Nanobody edits against a Rhodobacterales tail assembly chaperone

The target is a tail assembly chaperone from Rhodobacterales, possibly a single domain of it: MTKFILADTPRYWWPVVVNMPDTDNPGQFAERTFKVLFEPRDQDAEAAERACVLAILDVEEQLKEDRMSLAAVIKDWDEIVDTDKTPVPFNAAKVDQMLRQPWARVAVWTAYHESMAGGAHLGN

The starting nanobody, numbered sequentially along its chain, is: QVQLVESGGGLVQPGRSLRLSCAASGYNIGFLESAWYRQAPGKQRELVASIFGEDDITYADSVKGRFTISRDNGKNTVYLQMNSLKPEDTAVYYCNVRFMGYWGQGTQVTVSS

This is the structural model for those sequences.
């Protein structure tokens, strides 16, 4: 039986599934996958982040804050390649480039939310 | 292409109800945090209600108990049920879904005798 490890700032790898237009099959979507190392904010920090972003009334500023907020919980990635199928190194500039793509940004947030929601609704 | 389209506004008498809809296309809104804002003439836009996940819902104090935010993922749509409408609810209502980078055009709600 594996023990629960109480850690201040847990980190874990999580799969990200992106549904995006398939350039080879017009009008269809294709599923793409990669992995992200998340370090989640605690519940109070998440609530504070949400309140901060919802107070931003300009769409461009809100989206910029969305990208920064999500980037802050991403600590590494794997299985992202360029057009030559060479692994893309993890760094701040490449993270921002990825999060500027709407399909990727939405997929990463969905994965982050799912990673924190798994098993949380236990019947104890 | 991402689009958010608000609908369901109109002119109603005080005490009546309206249901606003925000239909998303281009992305599945899933569990993305969704919110309704409103802006009355000459005032700053304000947060009315937000929904995060399945059951994390927030309301502005001025609408608590009268408005209900909900989401139907099958229709990729966020709703705002507005009951017991008052003249001070008169505004253009906008929906926002975080991370999508777009506000809709808004839908006008006018509450007057």
């Amino acid at each position: 039986m594996t023990k629960f490890i109480l850690a201040d700032t847990p980190r874990y790898w999580w799969p990200v599934v992106v549904n995006m237009p398939d350039t080879d099959n017009p009008g269809q979507f294709a599923e793409r996958t990669f992995k992200v190392l998340f370090e989640p904010r605690d519940q109070d920090a998440e609530a504070a982040e949400r309140a901060c972003v919802l107070a931003i009334l300009d769409v461009e500023e809100q989206l910029k804050e969305d990208r920064m907020s999500l980037a802050a919980v991403i600590k590494d990635w794997d299985e992202i390649v360029d057009t030559d199928k060479t692994p893309v190194p993890f760094n701040a500039a490449k993270v921002d480039q990825m999060l500027r793509q709407p399909w990727a940004r939405v997929a990463v947030w969905t994965a982050y939310h799912e990673s924190m929601a798994g098993g949380a609704h236990l019947g104890n | 292409q991402v689009q958010l389209v608000e609908s369901g506004g109109g002119l109603v008498q005080p005490g009546r109800s309206l249901r606003l809809s925000c239909a998303a296309s281009g992305y599945n809104i899933g569990f993305l945090e969704s919110a309704w804002y409103r802006q009355a003439p000459g005032k700053q836009r304000e947060l009315v209600a937000s929904i995060f996940g399945e059951d994390d819902i927030t309301y502005a104090d001025s609408v608590k108990g009268r408005f209900t935010i909900s989401r139907d993922n099958g229709k990729n749509t966020v709703y705002l049920q507005m009951n017991s409408l008052k003249p001070e609810d008169t505004a253009v209502y906008y929906c926002n879904v975080r991370f999508m980078g777009y506000w809709g055009q808004g839908t006008q709600v006018t509450v007057s005798s």

All structures and effects described here come from a prediction model and may differ from what real proteins do.

Step 1 makes the edit p.Asn28Ser in the binder's CDR1, and predicted binding is essentially unchanged. Neither side chain holds a steady contact with the target, so exchanging one small polar residue for another probably matters little. The starting design remains the parent, the best design so far, on which each step builds.

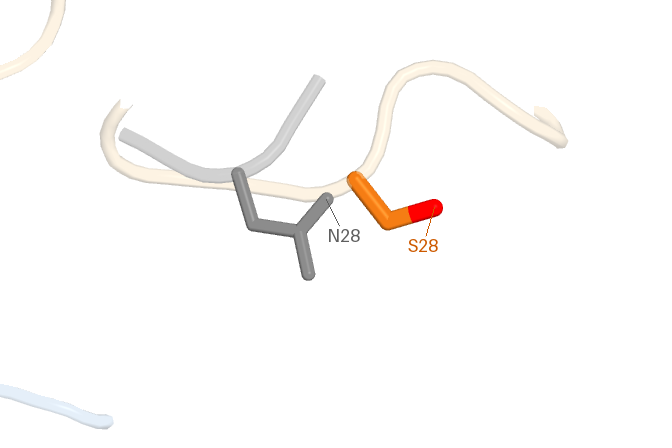
The edit p.Asn28Ser, with the old side chain in gray and the new in orange; target residues are blue in close-ups, but none is near enough to appear here. Throughout, dashed lines are the polar contacts of just the one model drawn; a bond that most other predictions lack is treated as absent in the text.

Step 2 combines p.Ser34Thr + p.Ile57Leu, in CDR1 and CDR2, and the calculation is about indifferent to the pair. Both edits are conservative, and neither position engages the target steadily before or after. The parent stays.

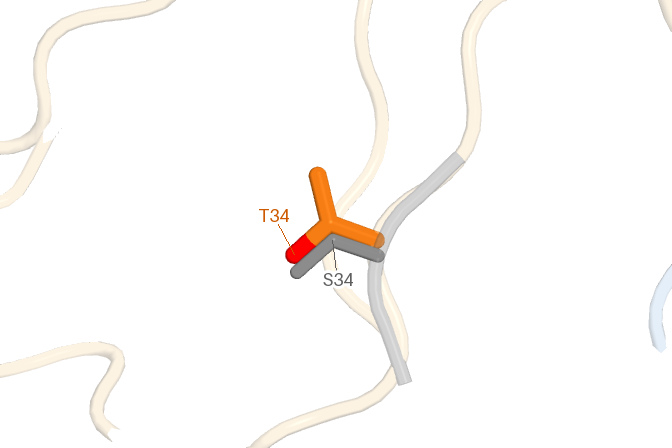
The edit p.Ser34Thr, with no target residue close enough to draw.

Step 3 introduces p.Phe52Ser in CDR2, and predicted affinity increases. The phenylalanine lay against the target's Trp109 and His113, whereas the serine sits against its Arg50. Elsewhere, the binder's Glu54 gains a hydrogen bond to target His113, its Tyr37 gains one to target Gln62, and its Arg98 settles against target Leu54. The benefit may come from these adjustments around a smaller residue more than from the serine itself. This design becomes the parent.

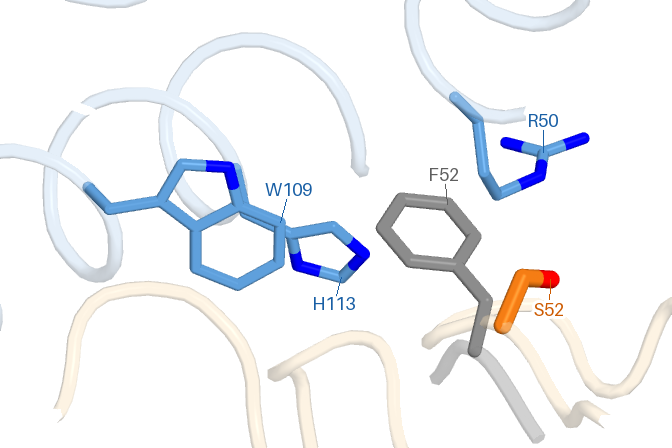
The edit p.Phe52Ser, with target Arg50, Trp109 and His113.

In step 4, p.Phe99Leu in CDR3 makes predicted binding much weaker. The phenylalanine nestles among the target's Asp66, Leu70, Arg105 and Trp109, while its backbone hydrogen-bonds to Asp66 and Arg105. Leucine keeps the Arg105 contacts and touches Val106 but loses the rest, and the salt bridge from binder Asp56 to target Arg50 also breaks. Being hydrophobic is apparently not enough here; the site seems to need the reach and flat shape of the phenyl ring. The edit is dropped.

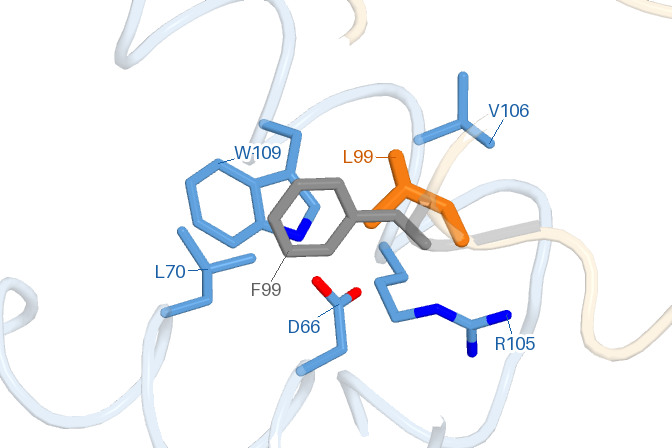
The edit p.Phe99Leu, with target Asp66, Leu70, Arg105, Val106 and Trp109.

Step 5, p.Tyr27Phe + p.Glu33Gly + p.Arg98Tyr + p.Phe99Asn, is strongly disfavored by the calculation. In CDR1, Phe27 loses the tyrosine's hydrogen bonds and packing with target Trp103, and Gly33 gives up a salt bridge to target Arg50. In CDR3, Tyr98 hydrogen-bonds to that arginine but cannot replace the salt bridges to target Glu49 and Asp66, while Asn99 no longer reaches target Leu70. Any of these losses could contribute, and the parent is kept.

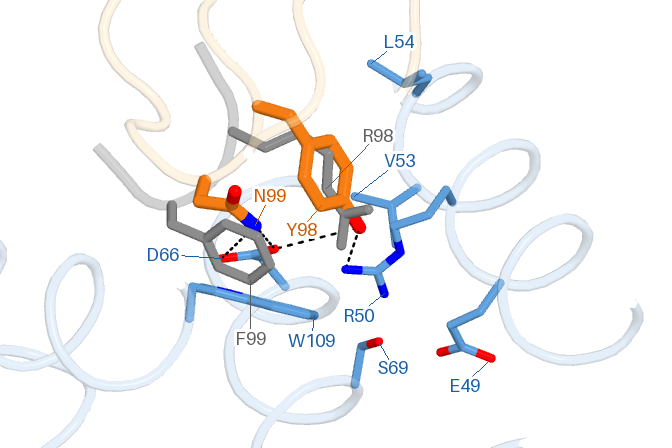
The edits p.Arg98Tyr + p.Phe99Asn, with target Glu49, Arg50, Val53, Leu54, Asp66, Ser69 and Trp109.

Step 6 applies p.Tyr27Trp + p.Leu32Ile + p.Glu33Tyr + p.Glu54Asp, and predicted affinity decreases sharply. In the parent, these binder positions contact target Trp103 and Val106, Trp109, Arg50, and His113, respectively. The model cannot place the edited binder reliably, so there are no new contacts to explain the result. None of the edits is retained.

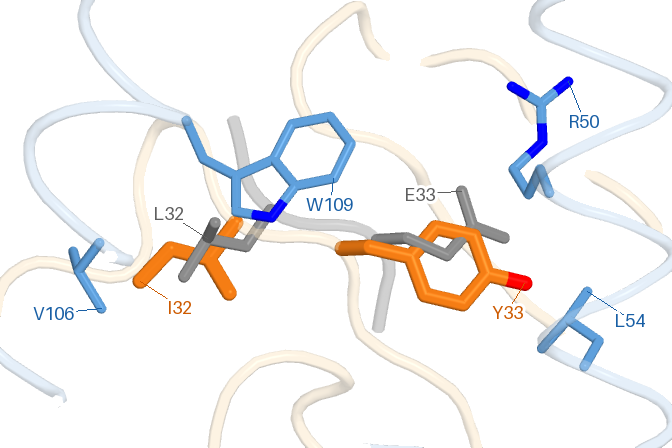
The edits p.Leu32Ile + p.Glu33Tyr, with target Arg50, Leu54, Val106 and Trp109.

With step 7, p.Asn28Ser + p.Gly30Lys + p.Glu33Leu + p.Ser52Phe, predicted binding is stronger. Leu33 trades the salt bridge with target Arg50 for packing against both Arg50 and Leu54. This is reasonable chemistry, since an arginine offers a hydrocarbon stem as well as a charge. The restored Phe52 lies against target Arg50 and His113, while Ser28 only grazes target Thr110 and Lys30 has no steady partner.

The binder also shifts, bringing its Phe31 against target Thr110 and Glu114 and losing its hydrogen bonds from Glu54 and Asn96. No single edit can be credited, but the return of Phe52 suggests that a residue's value depends on its neighbors and the pose. All four edits pass into the new parent.

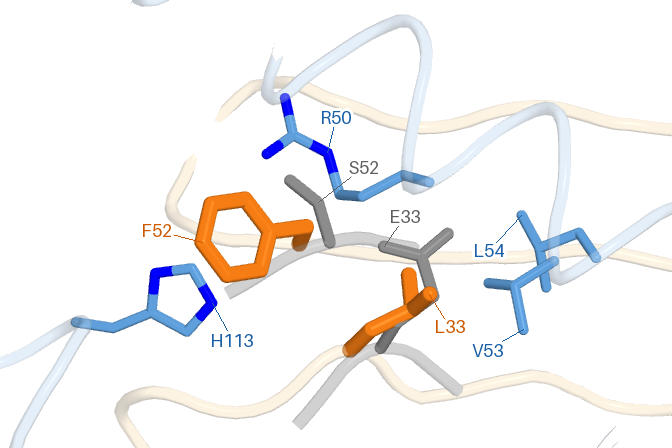
The edits p.Glu33Leu + p.Ser52Phe, with target Arg50, Val53, Leu54 and His113.

Step 8 pairs p.Phe31Trp in CDR1 with p.Met100Leu in CDR3 and is favored by the calculation. The tryptophan keeps contact with target His113 and Glu114, leaves Thr110, extends to Ala117 and forms a backbone hydrogen bond to Trp109. Its broad ring seems well suited to covering this helical surface. Met100 rested on target Val106, whereas Leu100 only brushes Leu63, Arg105 and Val106. The pose moves again, restoring the hydrogen bond from binder Asn96 to target Gln62 and the contact of binder Tyr37 with target Leu57. The two edits are not separated, and both are carried forward.

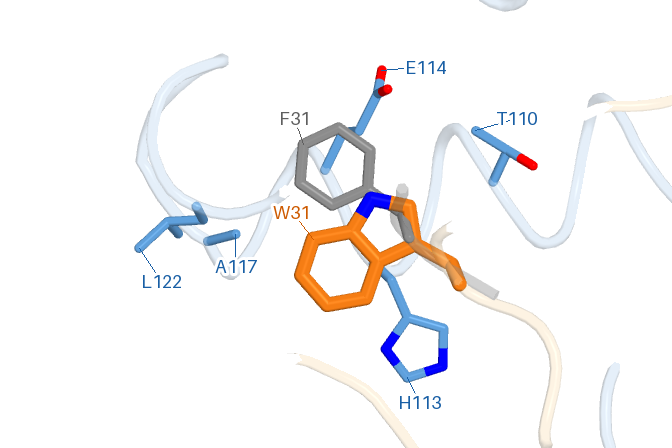
The edit p.Phe31Trp, with target Thr110, His113, Glu114, Ala117 and Leu122.

Step 9 brings p.Lys30Asn + p.Phe52Met + p.Phe99His + p.Leu100Val, for which predicted binding is far weaker. Met52 keeps target His113 but loses Arg50. His99 hydrogen-bonds to target Asp66 and Trp109, yet no longer packs against Leu70 or Arg105. Positions 30 and 100 have only marginal contacts to lose. A polar ring may be a poor substitute at 99, although the combination leaves that uncertain. The parent is unchanged.

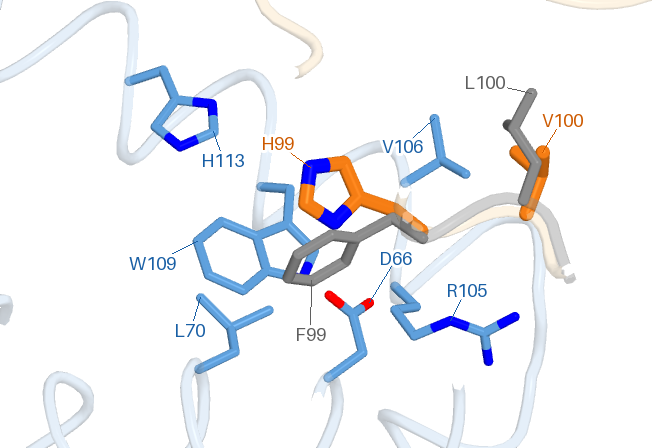
The edits p.Phe99His + p.Leu100Val, with target Asp66, Leu70, Arg105, Val106, Trp109 and His113.

Step 10 is p.Tyr27Phe alone, and predicted affinity decreases. The ring still lies against target Pro102, Trp103 and Val106, but without its hydroxyl it cannot hydrogen-bond to the backbone of that tryptophan. Since the packing survives, the lost bond is the likely cause. Tyr27 stays.

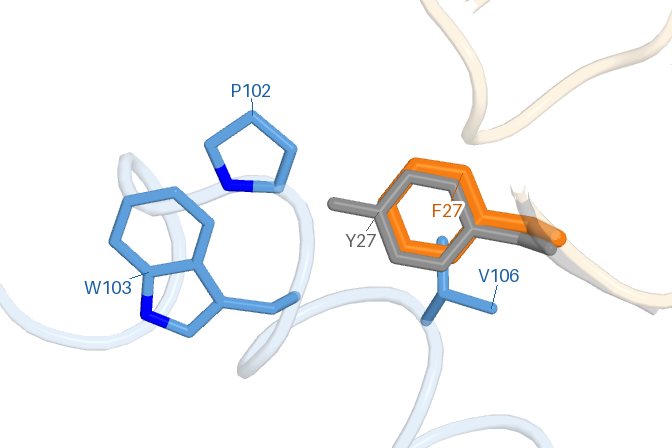
The edit p.Tyr27Phe, with target Pro102, Trp103 and Val106.

The edit in step 11, p.Phe52Trp, is disfavored by the calculation. Tryptophan meets the same target residues as phenylalanine, Arg50 and His113, and binder Leu32 even gains contact with target Trp109. The contacts do not explain the decline, though the larger ring may fit less comfortably. Phe52 is kept.

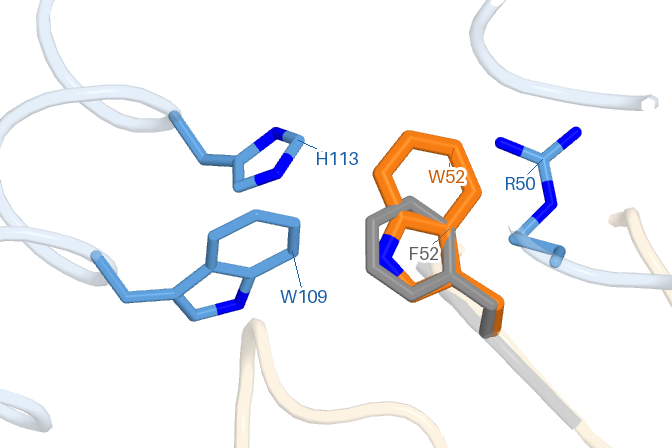
The edit p.Phe52Trp, with target Arg50, Trp109 and His113.

Step 12 places p.Asn96Arg in CDR3, and predicted binding is weaker. The arginine keeps a hydrogen bond to target Gln62, adds bonds to the backbone of target Ile56 and Leu57, and packs against Leu57 and Gln62. Nearby, however, binder Arg98 loses its hold on Gln62 and its bond to the backbone of target Val53, gaining a salt bridge to Glu49 instead. The long new side chain may win its contacts at its neighbor's expense. Asn96 remains.

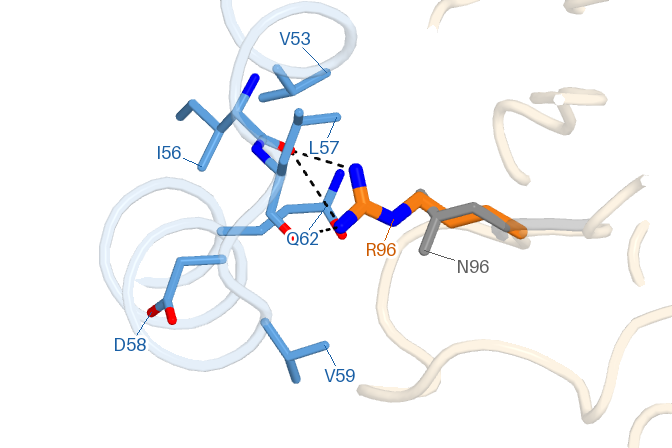
The edit p.Asn96Arg, with target Val53, Ile56, Leu57, Asp58, Val59 and Gln62.

For step 13, p.Tyr27Thr + p.Phe99Trp, predicted affinity decreases greatly. The short threonine reaches only target Val106, abandoning Pro102 and Trp103. Trp99 touches target Asp66, Trp109 and His113 but loses the packing with Leu70 and Arg105, suggesting that a larger ring does not seat as phenylalanine does. Either edit could account for much of the loss, and both are discarded.

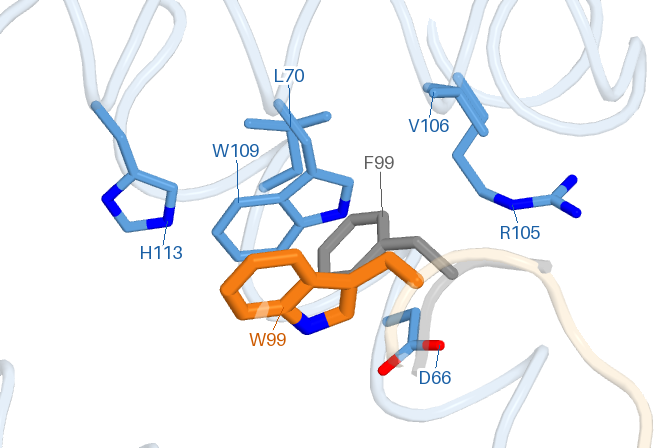
The edit p.Phe99Trp, with target Asp66, Leu70, Arg105, Val106, Trp109 and His113.

Step 14, p.Leu33Tyr + p.Glu54Thr, gives much weaker predicted binding. Tyr33 stays against target Arg50 but meets Val53 and Trp109 in place of Leu54. The binder's position 54 goes from no steady contact to a faint one with target Asn124. The ring at 33 is thus the more plausible cause, though it is not tested alone. The parent stands.

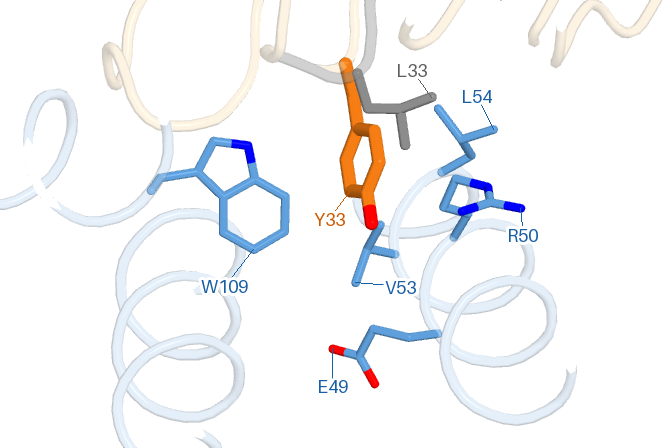
The edit p.Leu33Tyr, with target Glu49, Arg50, Val53, Leu54 and Trp109.

Step 15 combines p.Leu33Phe + p.Asn96Ser, and the calculation disfavors it heavily. Phe33 also exchanges target Leu54 for Trp109, and the binder's Leu47 and Ser50 lose Leu54 as well. Ser96 barely reaches target Gln62 and lacks the asparagine's hydrogen bond. Uncovering the hydrophobic Leu54 is probably costly, but the lost bond may share the blame. Neither edit is kept.

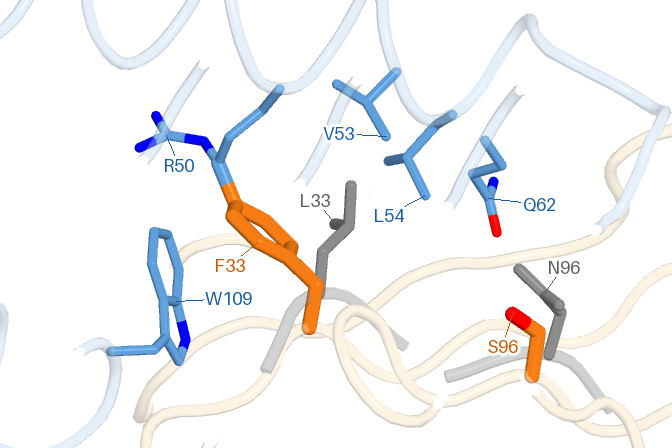
The edits p.Leu33Phe + p.Asn96Ser, with target Arg50, Val53, Leu54, Gln62 and Trp109.

In step 16, p.Lys30Gly + p.Trp31Tyr, predicted affinity decreases. Tyr31 preserves the backbone hydrogen bond to target Trp109 and the contact with His113, but no longer covers Glu114 or Ala117. Glycine removes the lysine's slight touch on Glu114. Reduced coverage of this helix is a plausible explanation, with a possible contribution from the lost positive charge. The parent is retained.

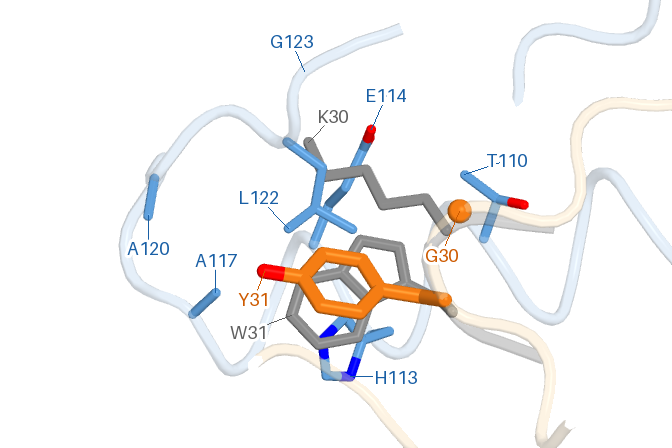
The edits p.Lys30Gly + p.Trp31Tyr, with target Thr110, His113, Glu114, Ala117, Ala120, Leu122 and Gly123.

Step 17 makes p.Glu54Asp + p.Gly101Gln, and predicted binding is far weaker. The binder's position 54 has no steady contact either way. Gly101 in CDR3 lightly touched target Val59 and Leu63, while the glutamine finds no lasting partner. The pose shifts, separating binder Tyr27 from packing with target Trp103 and binder Tyr37 from target Leu57, and breaking the backbone bond made by Trp31. Glycine may provide clearance or a loop shape that glutamine cannot, although the edits are not separated. Both are dropped.

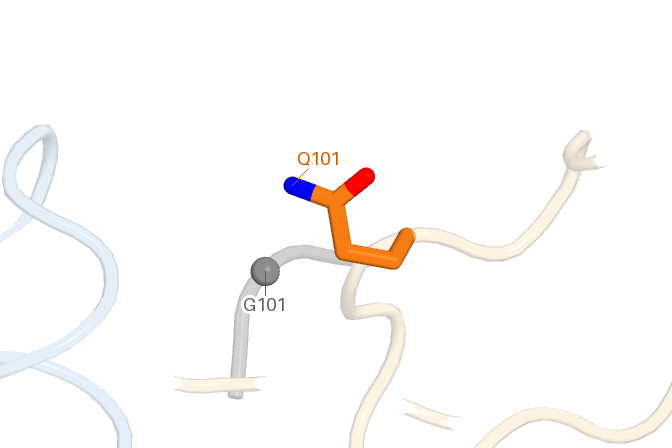
The edit p.Gly101Gln, with the old binder laid onto the new pose and no target residue close enough to draw.

Step 18, p.Tyr27Trp + p.Leu33Tyr, is strongly disfavored by the calculation. Trp27 keeps the packing with target Pro102, Trp103 and Val106 but lacks the backbone hydrogen bond. Tyr33 again leaves target Leu54 for Val53 and Trp109. Both changes echo earlier losses, and the parent stays.

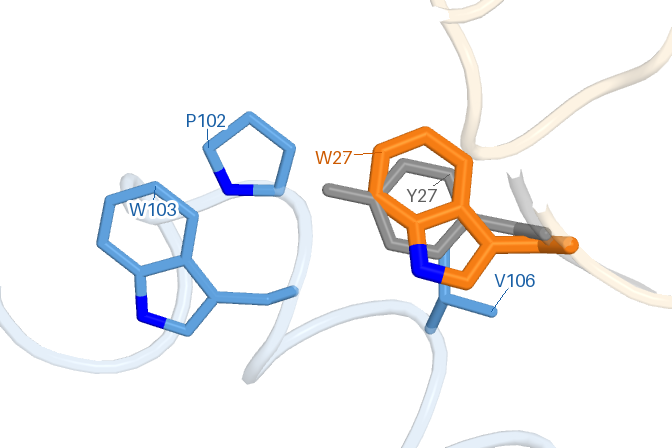
The edit p.Tyr27Trp, with target Pro102, Trp103 and Val106.

Step 19 applies p.Ser50Val + p.Asp56Tyr + p.Arg98Trp + p.Gly101Tyr, and predicted affinity decreases steeply. No trustworthy pose emerges, so only the old contacts can be read. In CDR2, Ser50 rested on target Leu54 and Asp56 paired with target Arg50, while in CDR3, Arg98 paired with target Asp66. Removing these charges and adding bulk, including at Gly101, could all contribute. The edits are not retained.

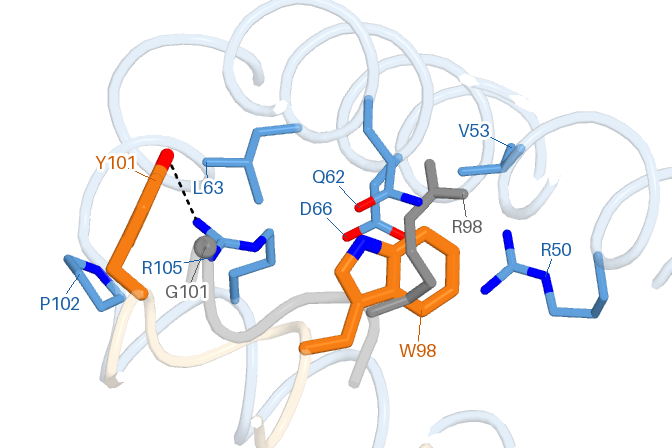
The edits p.Arg98Trp + p.Gly101Tyr, with target Arg50, Val53, Gln62, Leu63, Asp66, Pro102 and Arg105.

The best design overall is the one from step 8. It differs from the start by p.Asn28Ser + p.Gly30Lys + p.Phe31Trp + p.Glu33Leu + p.Met100Leu, its interface is modelled with confidence, and its predicted binding is much stronger.

Its sequence is: QVQLVESGGGLVQPGRSLRLSCAASGYSIKWLLSAWYRQAPGKQRELVASIFGEDDITYADSVKGRFTISRDNGKNTVYLQMNSLKPEDTAVYYCNVRFLGYWGQGTQVTVSS

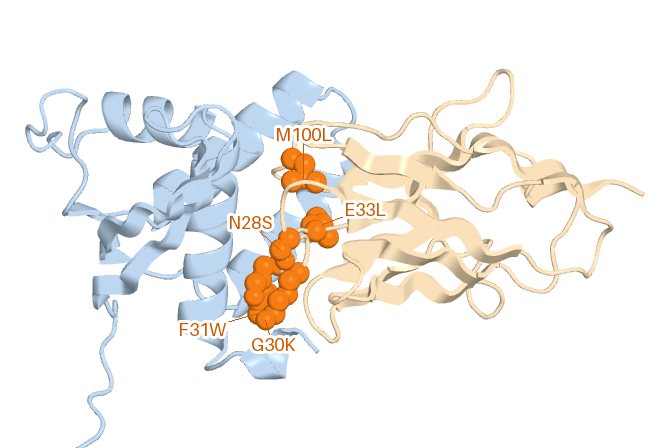
The final complex, with the target in pale blue, the binder in pale orange and the side chains that differ from the start as orange spheres.

Against this largely helical site, the predictions favor well-fitted aromatic residues. The clearest cases are the binder's Phe99, among target Asp66, Leu70, Arg105 and Trp109, and its Tyr27, which covers target Pro102, Trp103 and Val106 while bonding to the backbone there. The favored design also has a broad tryptophan at 31 over target His113, Glu114 and Ala117, and phenylalanine at 52 between target Arg50 and His113, although serine did better at 52 in the starting context.

The target's Leu54 and Leu57 appear to want cover, supplied by the binder's Leu33 and Ser50 and its framework residues Tyr37, Leu47 and Trp103. The polar contacts to preserve are binder Asp56 with target Arg50, binder Arg98 with target Asp66, and the compact Asn96 with target Gln62.

The predictions argue against losing the hydroxyl at 27, enlarging 52 to tryptophan, lengthening 96 to arginine or replacing Phe99. On evidence from combined edits only, they also discourage aromatic rings at 33, a smaller ring at 31 and a bulky side chain at 101. Throughout, they favor a side chain that fits and preserves its neighbors' contacts over one that is merely larger.